Scientist: The target is the CRISPR-associated protein Cse2, from unclassified Lentisphaerota.

Target sequence: MSTPHLHDRAVAFMAFLQRYAADRGALANLRGALSDARRHRAWPLLGGFPGAIGNPAFETVAALWAGDPAGDRPNAGNLGDTLHSLAKENKSFEGRVKRLLTCDRDEIAERVAPLVRAARAKGVKVNYARLLSDLLWWNDRVQVEWAKAFWGVGEPADAIALGMLDPPVADSADPASASPAKEAHA

Starting nanobody, numbered sequentially: QVQLQESGGGLVQAGGSLRLSCAASGRTSSIKDLGWFRQAPGKEREFVAAISGDGLLTYDADSVKGRFAISRDNAKNTVYLQMNSLKPEDTAVYYCAASVKWRNPDTASGYDYWGQGTQVTVSS

Backbone model:
């Protein structure tokens, strides 16, 4: 039996969390997953979704969603779009976004949390299913997609200089997935 | 520590199928991801597929999507790579790897333990 696609699994998880959306006690316990001292309070609530307990992507997204369930916008873009909306009010965010987009998977879930909380404080919506699927497989393609969304039609040279985008060429839509050295390193 | 042993490699004609096995032993409960990589002569090691330690999440390289399927036998700590519709370009040494951290599952440097490899040769 095949396992669900990452995106389908992320959508299923966000649907699963809806059972808690009006339960203030459950939401408070889910928010605890952002704290080492309180992570255990979220586990009984996450236990109904196989694979969520102990996975930092699931735990982080549940905790962030629980802080603002009404802020979930399934048709919003990726987090780069969210951060672009936030940066219109505060240009100093560019340095934070650059540092975020150089994190590995073991860092990214923790590092994204303050930025999502900042978006919530400004009323900027988040596509939590997309955020979750991006964190479950955090890779160069996702990083480039977030960079494209954040800088839009701005200076692609900055994103290229940071290693987030390939230079503009005719075959940029076909990244030669079998050949990129950074995926085959041992 | 974790020890990994690949098996099931061999010679197969284009269009054929082959199933690779990777038996894990040792401290297998610490494994976050089990992955398959391959290395053709003169090329760098390339990500093929990975599966989470609980077997619930799978990751496939675009070059093998729809043709290869990764799976796990939880009872035996064994991971399988079912390879269908094989092409000459799939010829390589295939390596099993395990990560005990939440590193990117498609990046070889994120894997802590490696098997010795098994040769797959696809003839045209």
């Amino acid at each position: 039996m095949s396992t669900p696609h990452l995106h389908d699994r992320a959508v299923a998880f966000m649907a699963f969390l809806q059972r808690y959306a009006a339960d203030r006690g459950a939401l408070a316990n889910l928010r605890g997953a952002l704290s080492d001292a309180r992570r255990h309070r979220a586990w009984p609530l996450l236990g109904g979704f196989p694979g969520a307990i102990g996975n930092p992507a699931f735990e982080t997204v549940a905790a962030l969603w629980a802080g603002d369930p009404a802020g979930d916008r399934p048709n919003a873009g990726n987090l780069g779009d969210t951060l672009h909306s936030l940066a219109k009010e505060n240009k100093s965010f560019e340095g934070r976004v650059k540092r975020l987009l150089t994190c590995d998977r073991d860092e990214i879930a923790e590092r994204v949390a303050p930025l999502v909380r900042a978006a919530r404080a400004k009323g900027v919506k988040v596509n939590y299913a997309r955020l979750l699927s991006d964190l479950l497989w955090w890779n160069d393609r996702v990083q480039v997609e977030w960079a494209k969304a954040f800088w839009g039609v701005g200076e692609p040279a900055d994103a290229i200089a940071l290693g987030m985008l390939d230079p503009p060429v005719a075959d940029s839509a076909d990244p030669a997935s079998a050949s990129p050295a950074k995926e085959a390193h041992a | 520590q974790v020890q990994l042993q690949e098996s099931g490699g061999g010679l197969v004609q284009a269009g054929g199928s082959l199933r690779l096995s990777c038996a894990a032993s040792g401290r297998t409960s610490s494994i976050k991801d089990l992955g398959w990589f391959r290395q053709a002569p003169g090329k760098e090691r390339e990500f093929v597929a990975a599966i989470s330690g609980d077997g619930l999440l799978t990751y496939d390289a675009d070059s093998v999507k729809g043709r290869f399927a990764i799976s796990r036998d939880n009872a035996k700590n064994t991971v399988y790579l079912q390879m269908n519709s094989l092409k000459p370009e799939d010829t390589a040494v295939y390596y099993c790897a395990a990560s005990v951290k939440w590193r990117n599952p498609d990046t070889a440097s994120g894997y802590d333990y490696w098997g010795q490899g098994t040769q797959v040769t696809v003839s045209s």

Colleague: All structures and outcomes here are computed, not measured in experiments.

Scientist: The first trial takes the binder's tyrosine 59 to tryptophan and alanine 108 to valine. Would the variant bind better or worse?

Colleague: Far worse, by prediction. In CDR2, Tyr59 rests against target Leu6 and Trp137 and hydrogen-bonds to target Arg105. Tryptophan keeps only Trp137 of those, adding a bond to the target's Leu136 backbone, and binder Phe47 leaves Trp137. The larger ring may fit poorly. Position 108, in CDR3, has little contact either way.

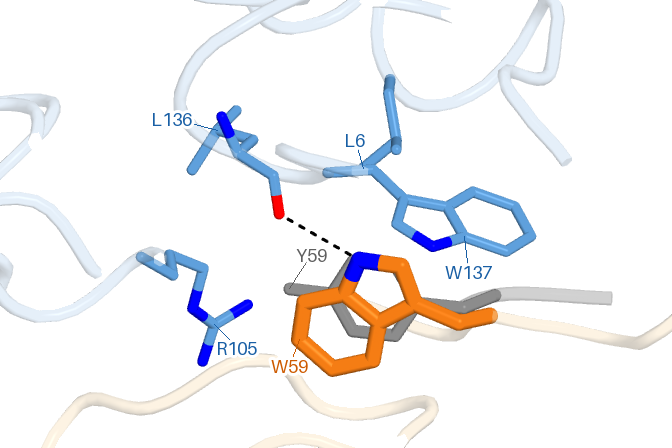
Tyrosine 59 to tryptophan near target Leu6, Arg105, Leu136 and Trp137, with the old side chain gray, the new orange and target residues blue. These views use one predicted model apiece and draw its polar contacts as dashes; only those that persist from model to model count as bonds in the text.

Scientist: Do arginine 103 to tyrosine and aspartate 106 to valine, in CDR3, strengthen or weaken the complex?

Colleague: They're predicted to weaken it greatly, leaving no reliable pose. Binder Arg103 forms a salt bridge with target Asp106, while the binder's own Asp106 hydrogen-bonds to target Trp137. The new side chains can't reproduce that pair of interactions, which may explain the loss.

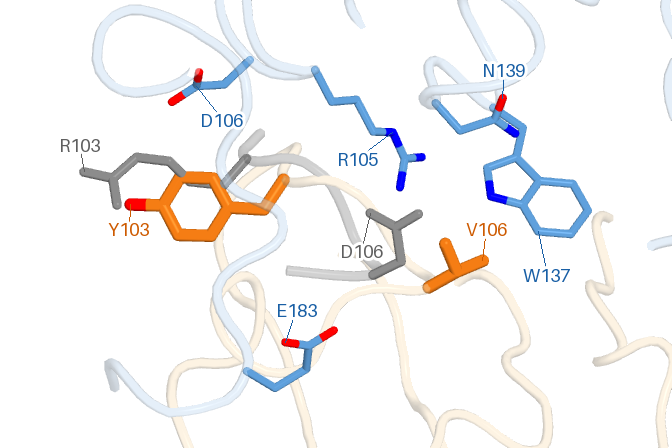
Arginine 103 to tyrosine and aspartate 106 to valine, near target Arg105, Asp106 and Trp137.

Scientist: Is tyrosine 59 to valine with aspartate 106 to phenylalanine an improvement or a regression?

Colleague: A large predicted regression. Val59 still touches target Trp137 but misses Leu6 and Arg105, and Phe106 finds no lasting partner. The binder shifts, gaining contacts around target Trp137 but losing its salt bridge to target Asp106.

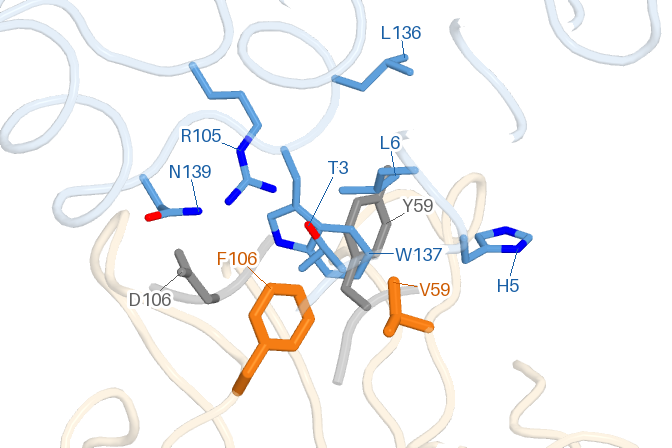
Tyrosine 59 to valine and aspartate 106 to phenylalanine, near target Leu6, Arg105 and Trp137.

Scientist: Up, down or flat: binding after aspartate 54 to asparagine and alanine 108 to asparagine?

Colleague: Far down in the prediction, with no trustworthy pose. Binder Asp54, in CDR2, only grazes target Gly51, and Ala108 only grazes the target's last residue, Ala186. Such faint contacts don't explain the result.

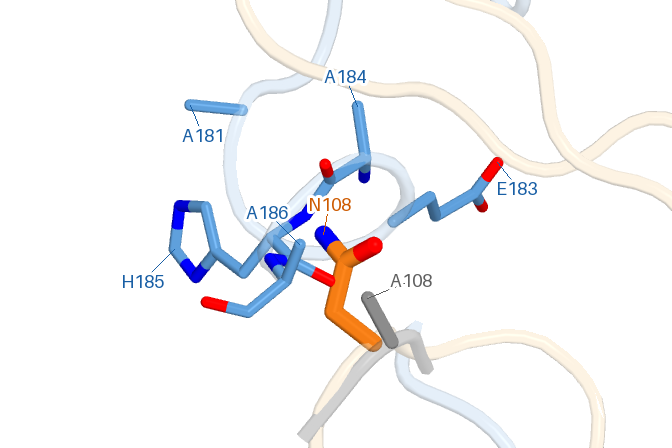
Alanine 108 to asparagine, laid onto the earlier pose, near target Glu183, His185 and Ala186.

Scientist: With glycine 55 to serine and leucine 56 to methionine, does it bind more tightly than the best design so far?

Colleague: No, far less tightly, the prediction says, and its placement is uncertain. Binder Leu56 lies against target Pro50, while Gly55 has no stable contact. Perhaps CDR2 needs glycine's backbone freedom or leucine's branched shape.

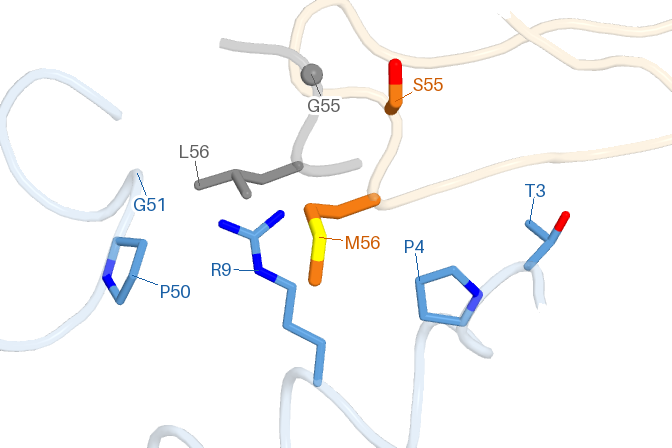
Glycine 55 to serine and leucine 56 to methionine, near target Arg9, Pro50 and Gly51.

Scientist: Suppose I order aspartate 54 to glutamate with arginine 103 to lysine. Better or worse?

Colleague: Better; predicted binding improves. The longer Glu54 settles against target Gly51. Lys103 keeps the salt bridge to target Asp106 and the backbone hydrogen bond to target Arg105, and adds a bridge to target Asp104. A flexible positive side chain plausibly suits those two acids, though either replacement could be responsible. Both carry forward in the best design so far.

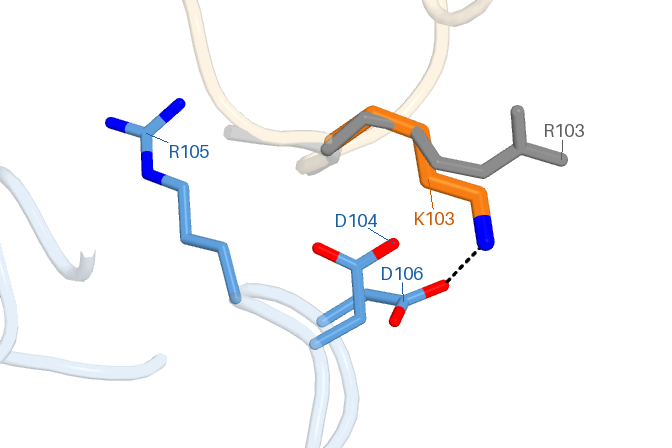
Arginine 103 to lysine, near target Asp104, Arg105 and Asp106.

Scientist: Do asparagine 104 to valine and aspartate 106 to leucine strengthen or weaken that complex?

Colleague: They weaken the modelled complex severely, and no dependable pose emerges. Binder Asn104 hydrogen-bonds to the target's Trp138 backbone, and binder Asp106 to target Trp137. Hydrocarbon side chains can make neither bond, a likely cost.

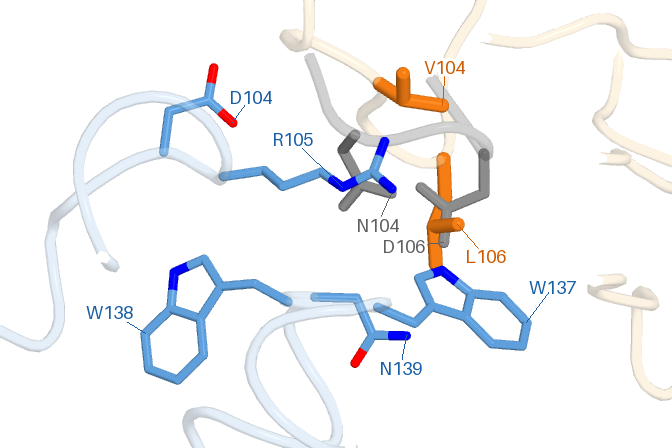
Asparagine 104 to valine and aspartate 106 to leucine, laid onto the earlier pose, near target Trp137, Trp138 and Asn139.

Scientist: And asparagine 104 to aspartate with proline 105 to leucine: improvement or regression?

Colleague: A large computed regression, without a credible pose. Binder Pro105 sits against target Arg105 and Trp137, and leucine may fit there less well. Aspartate also lacks the amide hydrogens that Asn104 can offer the target's Trp138 backbone.

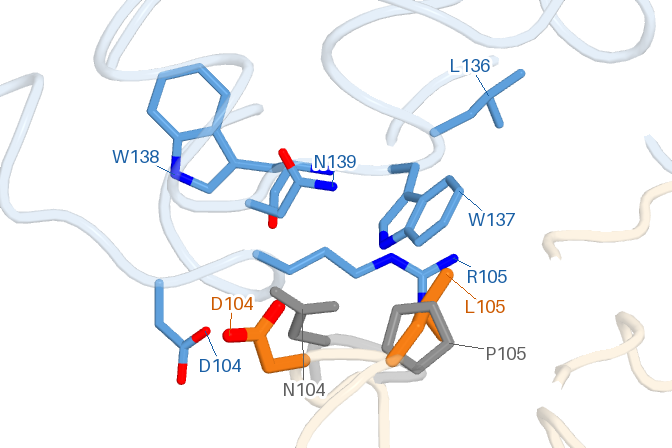
Asparagine 104 to aspartate and proline 105 to leucine, laid onto the earlier pose, near target Arg105, Trp137 and Trp138.

Scientist: Up, down or flat after leucine 57 to phenylalanine and aspartate 106 to serine?

Colleague: Predicted binding is far down. In CDR2, Phe57 keeps leucine's contacts with target Leu6 and Arg9 and adds target Phe58 and Leu136. But Ser106 loses the hydrogen bond to target Trp137, and binder Leu56 and Thr58 lose their backbone bonds to target His5. The extra packing apparently doesn't compensate.

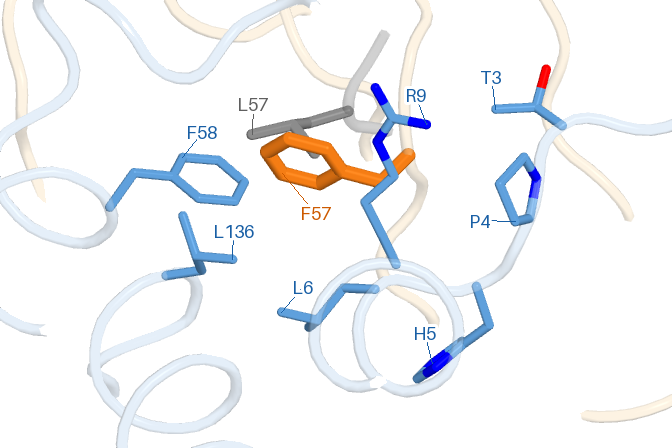
Leucine 57 to phenylalanine, near target Leu6, Arg9, Phe58 and Leu136.

Scientist: Does glutamate 54 to asparagine with tryptophan 102 to aspartate bind more tightly?

Colleague: No, it's expected to bind far less tightly, in a different pose. Asn54 loses target Gly51. In CDR3, Trp102 covers target Asn55 and Pro56 and bonds backbone to backbone with target Asp106. Aspartate gives those up and forms a salt bridge with target Arg105, seemingly a poor trade for a broad ring.

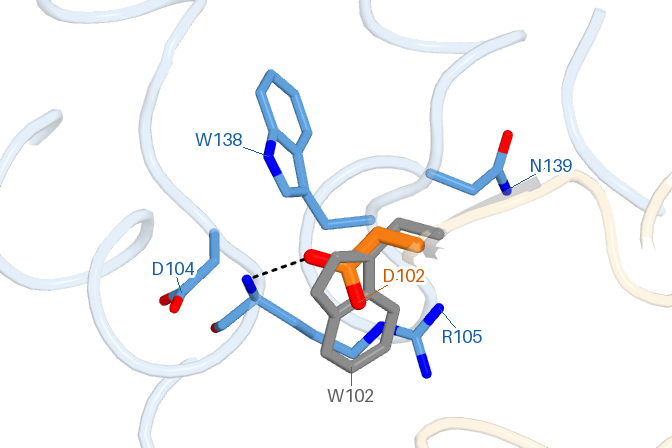
Tryptophan 102 to aspartate, with the old binder laid onto the new pose, near target Asp104, Arg105 and Trp138.

Scientist: Would threonine 58 to glycine with tryptophan 102 to arginine bind better or worse?

Colleague: Worse; predicted binding drops. Arg102 keeps target Asn55, Pro56 and the Asp106 backbone bond, but brings its charge close to target Arg105, probably a repulsion. The binder shifts, and position 58's backbone bond moves from target His5 to Trp137.

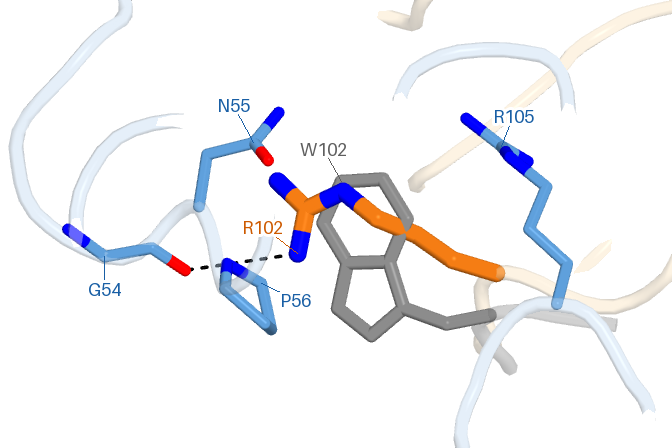
Tryptophan 102 to arginine, with the old binder laid onto the new pose, near target Asn55, Pro56 and Arg105.

Scientist: Do asparagine 104 to arginine and proline 105 to tryptophan strengthen or weaken the complex?

Colleague: They strengthen it, by prediction. Arg104 trades the bond to target Trp138 for a salt bridge with target Asp140. Trp105 keeps proline's contacts with target Arg105 and Trp137, adds Asn139, and hydrogen-bonds to the backbone of Trp137 and Trp138. A large ring that can also donate a hydrogen bond seems suited to this target loop.

The pose shifts too: binder Ala50 and Leu57 meet target Trp137, while binder Phe47 leaves it and Leu57 leaves target Leu6. Both replacements join the best design so far, and the credit can't be divided.

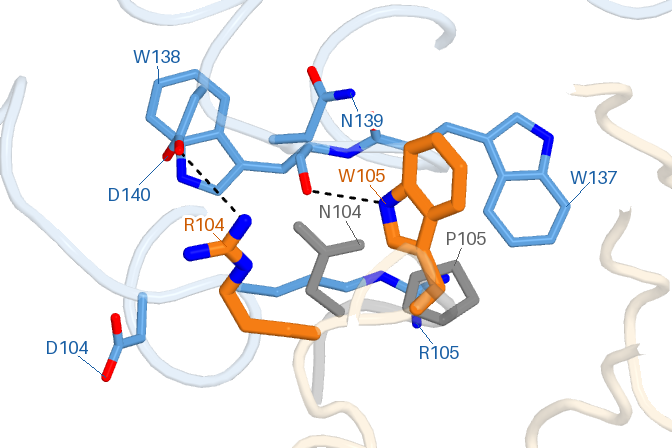
Asparagine 104 to arginine and proline 105 to tryptophan, near target Arg105, Trp137, Trp138, Asn139 and Asp140.

Scientist: Is serine 52 to lysine with threonine 58 to isoleucine an improvement or a regression?

Colleague: A large predicted regression, with no convincing pose. Both CDR2 residues only brush target Trp137, and Thr58 also brushes target Thr3. Bulkier side chains might crowd the site, but the contacts don't establish that.

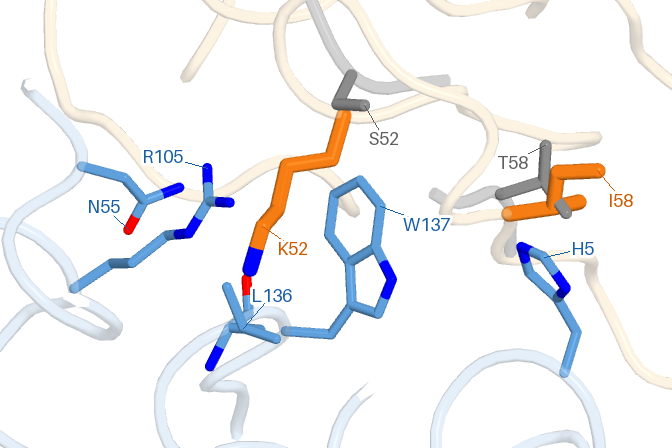
Serine 52 to lysine and threonine 58 to isoleucine, laid onto the earlier pose, near target His5, Arg105 and Trp137.

Scientist: Up, down or flat after aspartate 33 to glutamate and threonine 58 to arginine?

Colleague: Down, as modelled. Glu33, in CDR1, preserves the salt bridge with target Arg105, and Arg58 hydrogen-bonds to target Thr3. The binder shifts, however. Its Tyr59 gains contacts, but its Ala50 and Leu57 come off target Trp137, which may cost more.

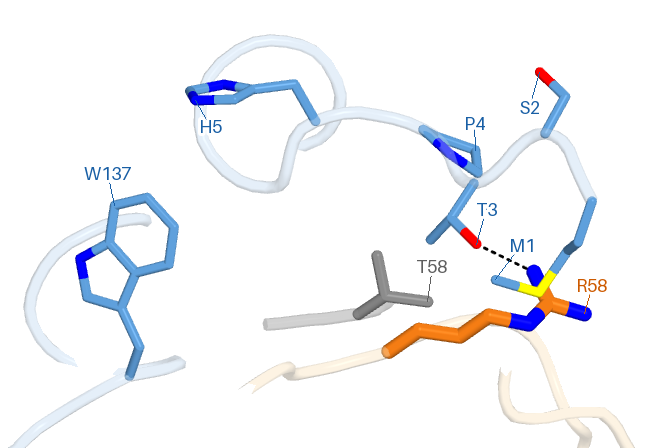
Threonine 58 to arginine, near target Thr3, His5 and Trp137.

Scientist: Does aspartate 33 to phenylalanine with tyrosine 59 to leucine bind more tightly?

Colleague: No, far less tightly in the prediction, and the pose is unresolved. Phenylalanine can't form the salt bridge to target Arg105. Binder Tyr59 now lies against target Trp137 and hydrogen-bonds to target Arg141, and leucine has neither its ring nor its hydroxyl. Either loss could matter.

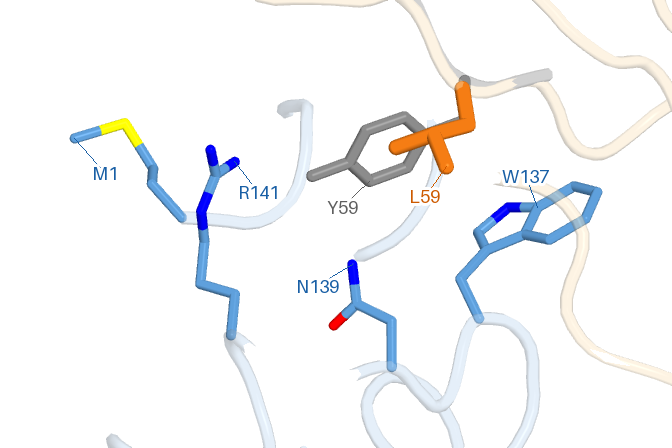
Tyrosine 59 to leucine, laid onto the earlier pose, near target Trp137, Asn139 and Arg141.

Scientist: If I order threonine 58 to glycine with tryptophan 105 to proline, is binding better or worse?

Colleague: Far worse, by prediction. Proline still touches target Arg105 and Trp137 but loses Asn139 and both hydrogen bonds to the target backbone. Gly58 only skims target Leu6, and binder Ala50 and Leu57 slide off Trp137. Binder Arg104 is still present, which suggests the tryptophan matters, though the glycine clouds the comparison.

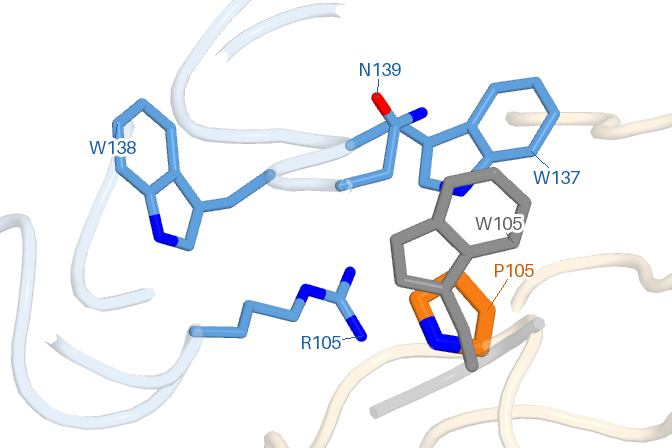
Tryptophan 105 to proline, near target Arg105, Trp137, Trp138 and Asn139.

Scientist: Do aspartate 33 to tryptophan and tryptophan 105 to leucine strengthen or weaken the complex?

Colleague: They're computed to weaken it greatly, with no reliable placement. Both original residues engage target Arg105, one through charge and one through packing. Trp33 has no charge, and Leu105 lacks the ring's breadth and hydrogen-bond donor, so two anchors probably go at once.

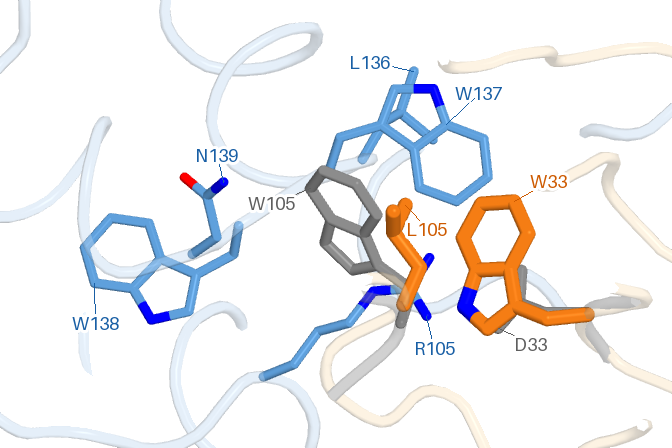
Aspartate 33 to tryptophan and tryptophan 105 to leucine, laid onto the earlier pose, near target Arg105, Trp137 and Trp138.

Scientist: Is alanine 50 to serine with tryptophan 102 to isoleucine an improvement or a regression?

Colleague: A large predicted regression, again with an uncertain pose. Binder Ala50, in CDR2, presses a methyl group against target Trp137, where a hydroxyl may be less welcome. Isoleucine probably covers target Asn55 and Pro56 less well than tryptophan.

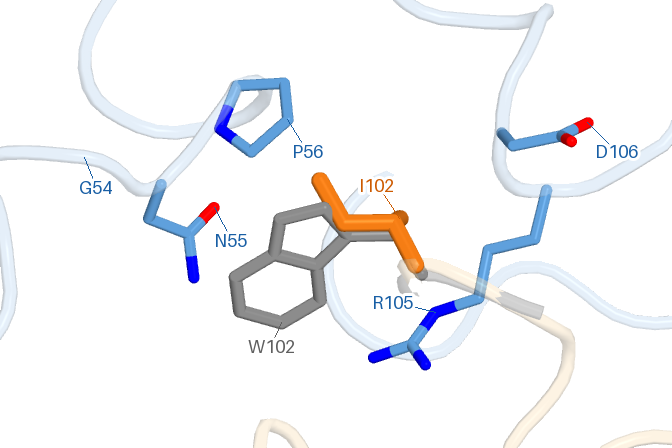
Tryptophan 102 to isoleucine, laid onto the earlier pose, near target Asn55, Pro56, Arg105 and Asp106.

Scientist: Which design comes out best overall?

Colleague: The one carrying aspartate 54 to glutamate, arginine 103 to lysine, asparagine 104 to arginine and proline 105 to tryptophan. It's predicted to bind far better than the start, with a confidently modelled interface.

Final sequence: QVQLQESGGGLVQAGGSLRLSCAASGRTSSIKDLGWFRQAPGKEREFVAAISGEGLLTYDADSVKGRFAISRDNAKNTVYLQMNSLKPEDTAVYYCAASVKWKRWDTASGYDYWGQGTQVTVSS

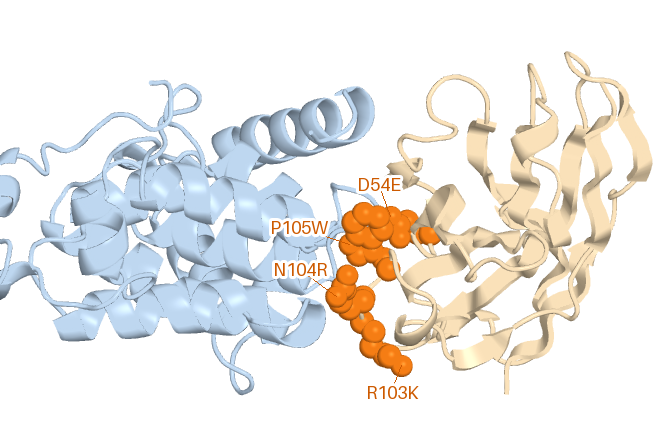
The whole final complex, with the target pale blue, the binder pale orange and side chains that differ from the start as orange spheres.

Scientist: So what does this target want from a binder?

Colleague: The predictions favor surrounding target Trp137 with a small nonpolar Ala50, a hydrophobic Leu57 and aromatic Tyr59 and Trp105. The binder's Trp102 covers target Asn55 and Pro56, while its Glu54 and Leu56 rest on target Gly51 and Pro50.

Around that packing, they favor complementary charges: binder Asp33 against target Arg105, framework Asp62 against target Arg141, and binder Arg104 against target Asp140. Binder Lys103 sits by the target's acidic Asp104 and Asp106, though only its backbone bond to Arg105 persists in the final model. The binder's Asp106 ends up hydrogen-bonded to target Asn139.

They disfavor replacing Tyr59 or either interface tryptophan, putting hydrophobic side chains at binder positions 33 or 106, and placing a positive charge at 102, beside target Arg105. Every trial pairs two replacements, so these preferences for individual positions remain inferences.